# Nanobody mutations at a helical site on an Undibacterium arsenate reductase family protein

The site on this arsenate reductase family protein from Undibacterium posed a problem of mixed chemistry. Its largely helical surface combined nonpolar side chains with a histidine, amides and several glutamates, so a binder had to cover the hydrophobic part while accommodating the polar groups around it.

Target sequence: MTITIYHNPRCSKSRETLALAEAIASNQQRQLIVVEYLKQPLNEDELRHLWQQTGESLDAFVRTSEEEFATNNLSLADADKVFSAMAVAPKLMQRPVVVVDGRAVICRPPEKIHSLFAEAV

Starting nanobody (VHH) sequence: QVQLQESGGGLVQPGGSLRLSCAASGLTSSTYYMSWYRQAPGKERELVATTYSRSGYRQYADSVKGRFTISRDNAKNTVSLQMNSLKPEDTAVYYCNLKEYSDGSFDDYWGQGTQVTVSS

This is the structural model for those sequences.
Amino acid sequence: MTITIYHNPRCSKSRETLALAEAIASNQQRQLIVVEYLKQPLNEDELRHLWQQTGESLDAFVRTSEEEFATNNLSLADADKVFSAMAVAPKLMQRPVVVVDGRAVICRPPEKIHSLFAEAV
Amino acid sequence: QVQLQESGGGLVQPGGSLRLSCAASGLTSSTYYMSWYRQAPGKERELVATTYSRSGYRQYADSVKGRFTISRDNAKNTVSLQMNSLKPEDTAVYYCNLKEYSDGSFDDYWGQGTQVTVSS
């Protein structure tokens, strides 16, 4: 079973989440895959699939405050245009995102990663 | 320098209960895991239970689920392990572990260990 993190090294929440993922992977003997999505951008279909795995509304998955949101005239009402733009401007994607067993979580704050492994207390 | 002190080990009959405690001192971060590990004679050290300082996260080894409960008192930086329905296979040295977050990684700290023996 694999833990995948979509990581931005310049983001403090992403760095902290990576450290949490490393600790969990070590304790559970799981493989950890780190994707630096700014260097290896997801394509449109991969972005749509990742968003669907989060179960979040699109406004949680998109960084609407980024200049590229405005300069591309994006609207959350047009999800296809958002994913097309995000594929070429990956800064538009919210981070970090962690995936385990087909379920994803936007780890803001970083400790949300634990919801992928914990049962209700 | 983080220091860990375990207590509460001992000899108990099968089906009995024990409560372990671990107190941490010297923490410089509010972001850490506290865990219990155990090592039986001739076996590798294994994770028993873990908790995180900033959430309600708990994780247990499959062999102890439903029997052991980890709890944490952040005000005293103390973690406890309530061990119920103890079995001979739970016999081991139990170690408190603390993983403290610093600069993008965790630093490990270990207690000296406390012996738990389950035998008639």

All structures and binding outcomes were predictions drawn from modelled interfaces, and none was measured. Residues were numbered sequentially along each chain, without an antibody numbering scheme.

In the starting model, binder residues Y33, Y52 and F106 lay against target L20, while Y33, Y52 and Y57 met target H114. Binder Y37 and Q59 hydrogen-bonded to target N27 and Q28, respectively. Each variant was built from and compared with the reference, meaning the best design up to that point.

## Y52L

The predicted outcome of Y52L was a large destabilization of the complex. In CDR2, Y52 had packed against target L20, E111 and H114, whereas the leucine variant could not be placed reliably on the target. Leucine is hydrophobic but shorter and branched, which suggested that this position needed the reach or flat face of a ring.

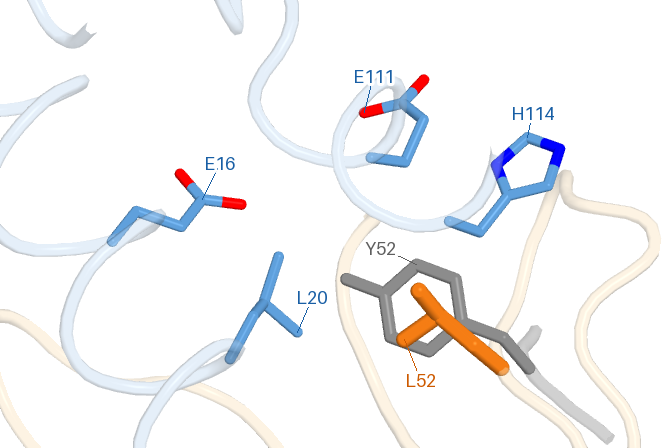
Y52L is shown with target E16, L20, E111 and H114; in the close-ups, the old side chain is gray, the new one orange and target residues blue. Here and below, any dashes link polar atoms that lie close in one sampled model; the description keeps to bonds found in a majority of the models.

## S105A

The binder was changed by S105A, with essentially no net effect on predicted binding. Serine and alanine at this CDR3 position both only grazed target A19, so the hydroxyl appeared to contribute little. The starting design remained the reference.

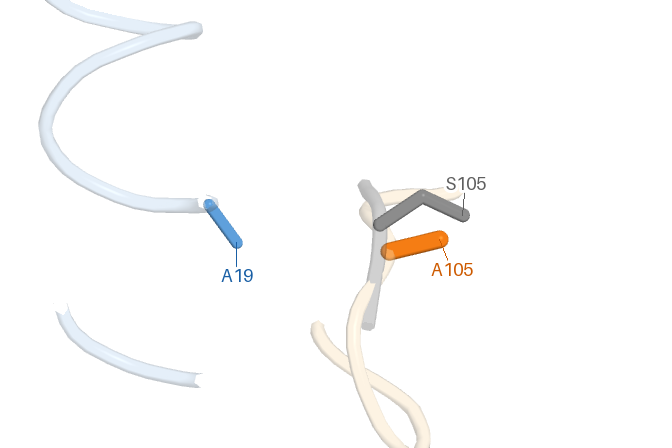
S105A is shown beside target A19.

## K99H/Y101W

The K99H/Y101W variant probably bound far worse, according to the model, and had no dependable pose. In the reference CDR3, K99 had brushed target N27 and Y101 had rested on target E16 and A19. The larger indole may have fitted poorly against the helix, but its effect could not be separated from replacement of the flexible, charged lysine.

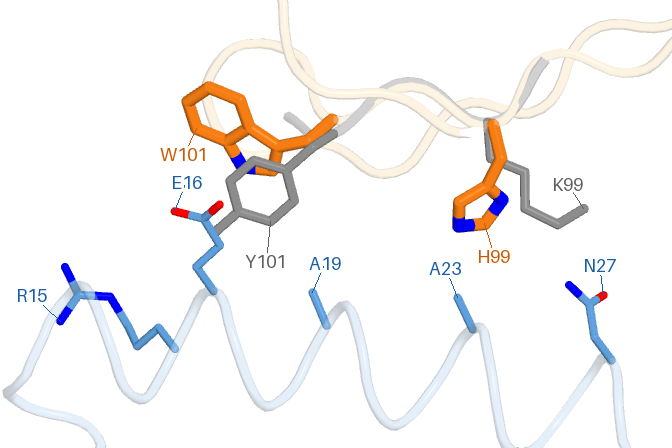
K99H/Y101W is laid onto the earlier design's pose, with target R15, E16, A19, A23 and N27.

## Y52F/K99T

The Y52F/K99T substitutions were about neutral with respect to predicted affinity and were not kept. Binder F52 preserved the packing on target L20, E111 and H114, while T99 lost the marginal contact with target N27. Set beside Y52L, this suggested that the ring at position 52 mattered more than its hydroxyl.

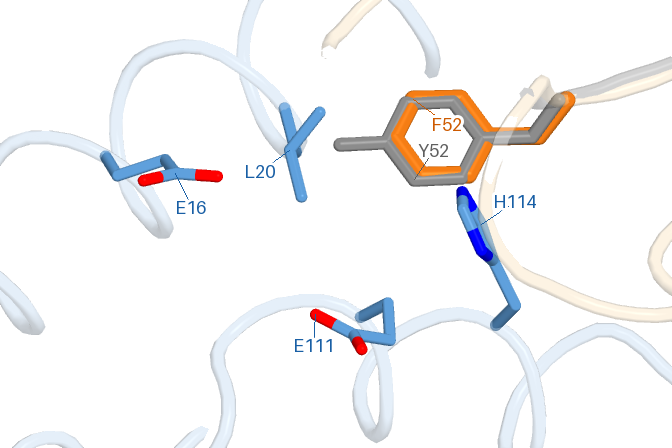
Y52F is shown with target E16, L20, E111 and H114.

## Y33H/G104Y

Much weaker binding was computed for Y33H/G104Y, and the binder's placement became uncertain. In CDR1, Y33 had covered target L20, A23 and H114 and hydrogen-bonded to that histidine; in CDR3, G104 had skimmed target A19 and E22. A smaller, more polar ring at 33 could have weakened the packing, or tyrosine at 104 could have crowded the helix.

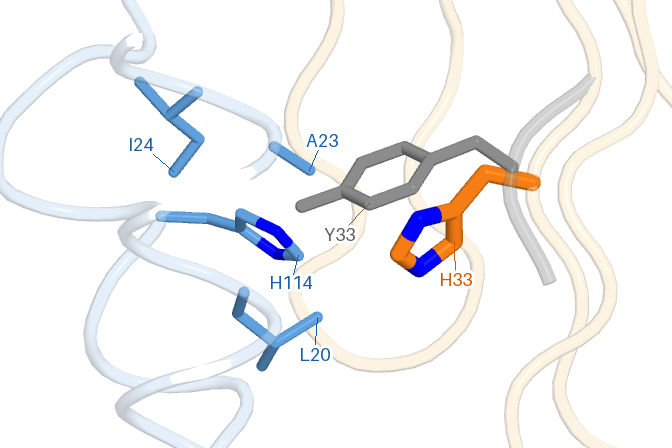
Y33H is laid onto the earlier design's pose, with target L20, A23, I24 and H114.

## Y57A/K99R

Under Y57A/K99R, predicted binding was far worse, and no credible pose emerged. Alanine removed the CDR2 ring that had leaned on target H114, while arginine kept the charge of a lysine that had only just reached target N27. Loss of the ring was a plausible cause, although neither mutation was tested alone.

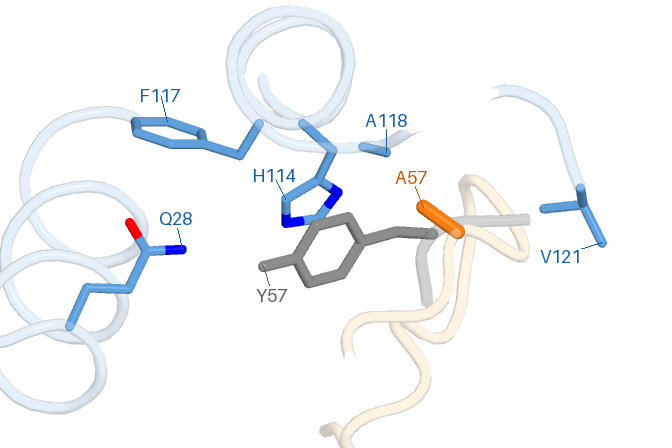
Y57A is laid onto the earlier design's pose, with target Q28, H114, F117, A118 and V121.

## Y33E

Y33E was predicted to destabilize the complex severely, leaving its geometry unresolved. This single mutation replaced the ring that had packed on target L20, A23 and H114 and carried the hydroxyl bonded to H114. Glutamate can pair with histidine, but it probably covered leucine and alanine poorly, and burying its charge there would have been costly.

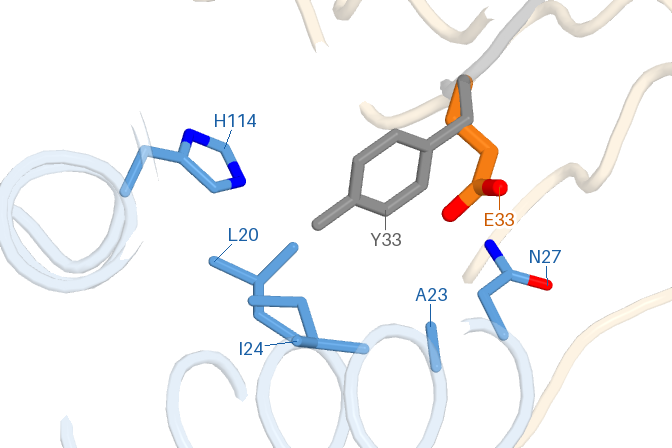
Y33E is laid onto the earlier design's pose, with target L20, A23, I24, N27 and H114.

## S55D/G56D

When CDR2 was changed by S55D/G56D, enhanced binding was predicted, and the variant became the reference. Binder S55 had packed on target E111 and hydrogen-bonded to target H114; D55 kept that bond and packed on H114 instead. D56 came into slight contact with target E119, where glycine had had no steady partner. A carboxylate may accept a hydrogen bond from histidine more strongly than serine does, but the gain could be assigned only to the pair.

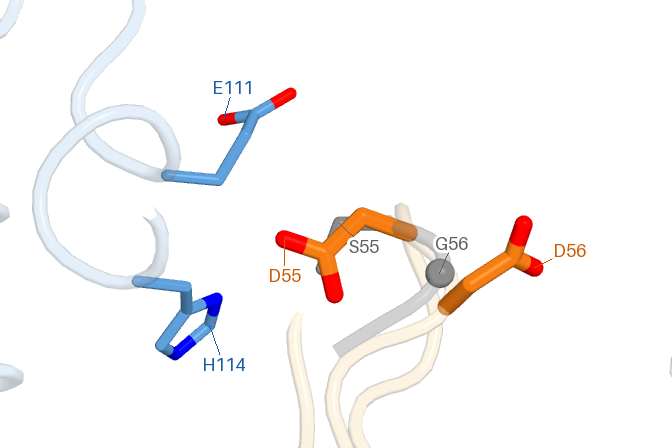
S55D/G56D is shown with target E111 and H114.

## Y52T/Y101D

The model indicated that the Y52T/Y101D variant probably bound much worse, with no settled orientation. It lacked both the binder ring against target L20, E111 and H114 and the one against target E16 and A19. Threonine was probably too small for position 52, and aspartate may have been repelled by E16. Either change could have accounted for the loss.

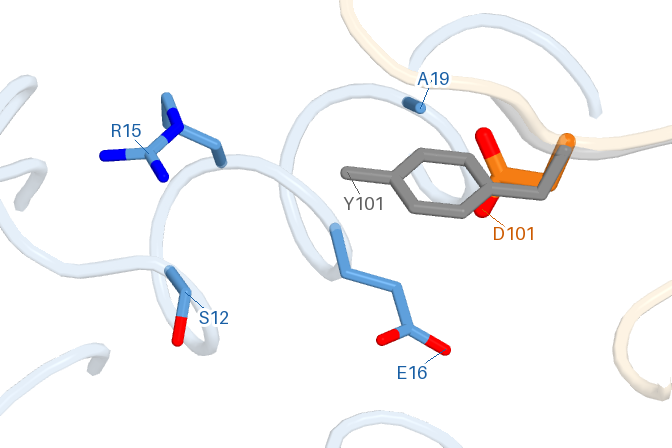
Y101D is laid onto the earlier design's pose, with target S12, R15, E16 and A19.

## Y57F/S102I

The Y57F/S102I substitutions left predicted affinity about the same and were not carried forward. Binder F57 retained the packing on target H114 and also reached target F117, while CDR3 position 102 had no consistent target contact as either residue. Binder K99 additionally packed on target N27. The new contacts brought no net benefit, but the hydroxyl at 57 appeared dispensable.

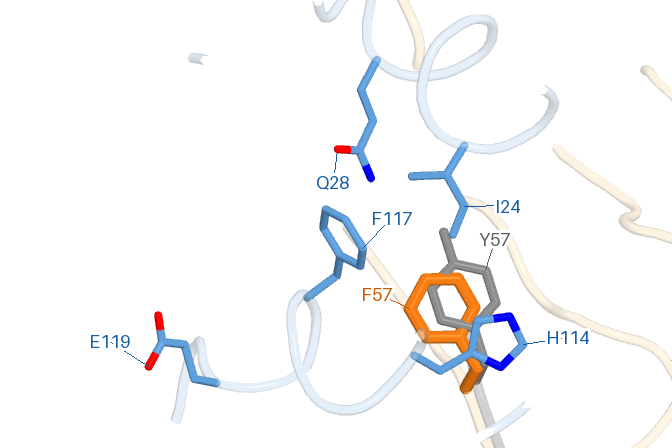
Y57F is shown with target I24, Q28, H114, F117 and E119.

## Y57H

Weaker binding was computed for Y57H. Histidine still packed on target H114, as tyrosine had, so the contacts alone did not explain the decline. Together with the phenylalanine and alanine variants, the result suggested a preference for a larger, less polar ring at this position.

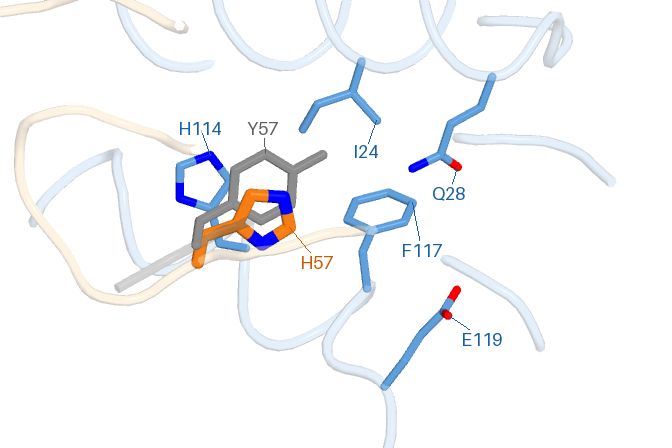
Y57H is shown with target I24, Q28, H114, F117 and E119.

## D103G

Under D103G, modelled binding was better, and this variant became the reference. Neither residue at this CDR3 position touched the target consistently, but binder Y52 gained a hydrogen bond to target E111. The effect was presumably indirect: glycine may have let the loop relax, or removing a negative charge may have eased the approach to an acidic surface.

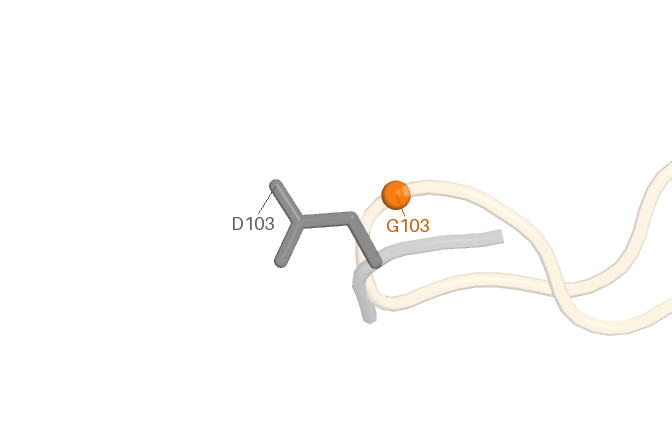
D103G is shown with the old binder laid onto the new pose, and no target residue is close enough to be drawn.

## Y52L with S55D/G56D/D103G

Repeated on the current reference, Y52L had the predicted outcome of strongly destabilizing the complex, again without a reliable pose. Here the mutation removed the hydrogen bond to target E111 as well as the ring against target L20, E111 and H114. The gains made elsewhere evidently did not relieve the dependence on this side chain.

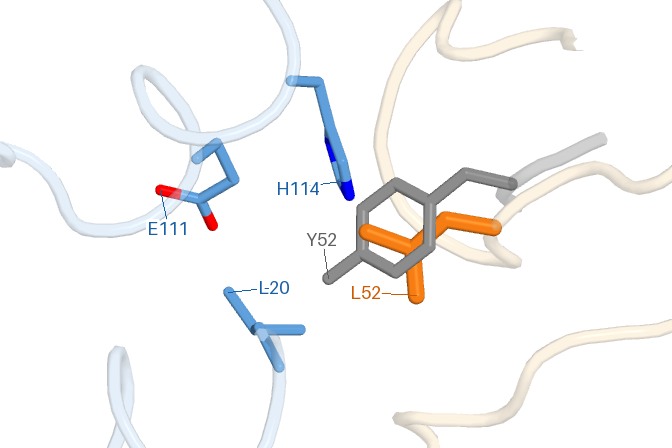
Y52L is shown with target L20, E111 and H114.

## T28I/E100L

The binder was changed by T28I/E100L, and the prediction was enhanced binding, making this the new reference. Position 28 in CDR1 and position 100 in CDR3 had no steady target contact before or after, so direct contacts did not explain the gain. Altered loop conformation or the loss of another carboxylate may have contributed, but the mutations were not separated.

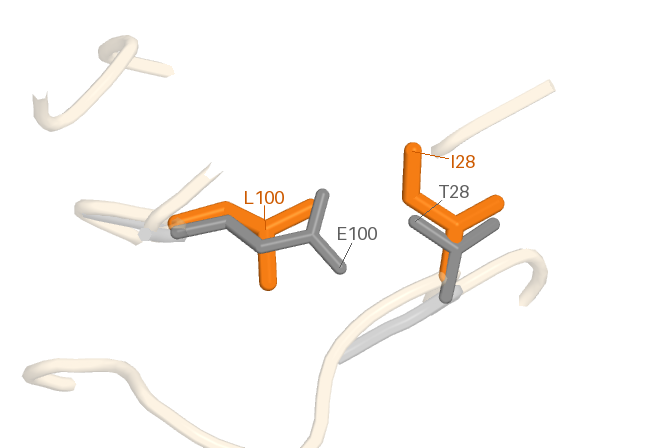
T28I/E100L is shown, with no target residue close enough to be drawn.

## Y33G/R58T

The Y33G/R58T variant probably bound far worse, as modelled, and no trustworthy complex was obtained. Binder Y33 had by then packed on target I24 as well as L20, A23 and H114, and still hydrogen-bonded to H114. R58 in CDR2 had only brushed target F117 and E119. Removal of the tyrosine side chain was the likelier cause, consistent with Y33E, although R58T could have contributed.

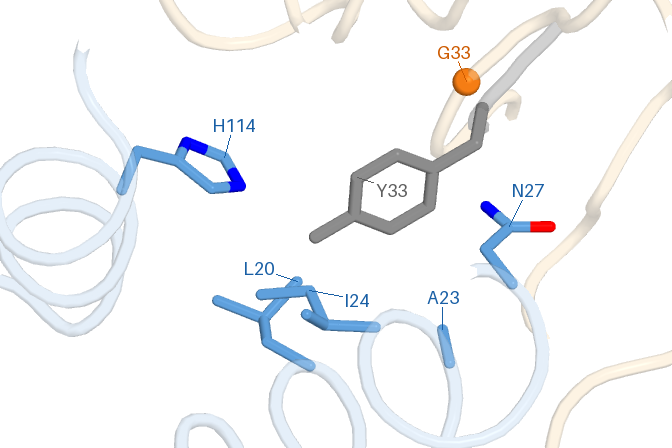
Y33G is laid onto the earlier design's pose, with target L20, A23, I24, N27 and H114.

## Final design and site preferences

The best design carried T28I/S55D/G56D/E100L/D103G. It had a confidently modelled interface and was predicted to bind far better than the starting nanobody.

Final sequence: QVQLQESGGGLVQPGGSLRLSCAASGLISSTYYMSWYRQAPGKERELVATTYSRDDYRQYADSVKGRFTISRDNAKNTVSLQMNSLKPEDTAVYYCNLKLYSGGSFDDYWGQGTQVTVSS

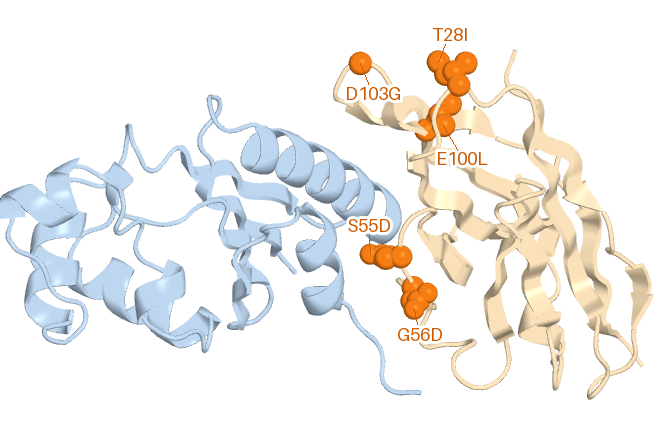
The whole final complex is shown with the target in pale blue, the binder in pale orange and the side chains that differ from the start as orange spheres.

The predictions favored an aromatic core over target L20, A23 and H114. At binder position 33 they favored tyrosine, which supplied both nonpolar packing and a hydrogen bond to H114. Positions 52 and 57 accepted tyrosine or phenylalanine, the latter tested only in double mutants. Binder Y101 and F106 covered target A19, with F106 extending to L20 and A23, although Y101 was never changed alone and F106 was never changed.

Polar side chains surrounded this core in the final model. Binder D55 hydrogen-bonded to target H114, Y52 to target E111, Y57 to target Q28, and Y37 and K99 to target N27. Target E119 formed a hydrogen bond with binder Q59 and a salt bridge with binder K65.

Overall, the predictions favored keeping the rings and adjusting their surroundings, with aspartates at 55 and 56 as a pair, glycine at 103, and isoleucine at 28 together with leucine at 100. They disfavored small or acidic residues at 33, aliphatic replacements at 52, and a smaller or more polar side chain at 57.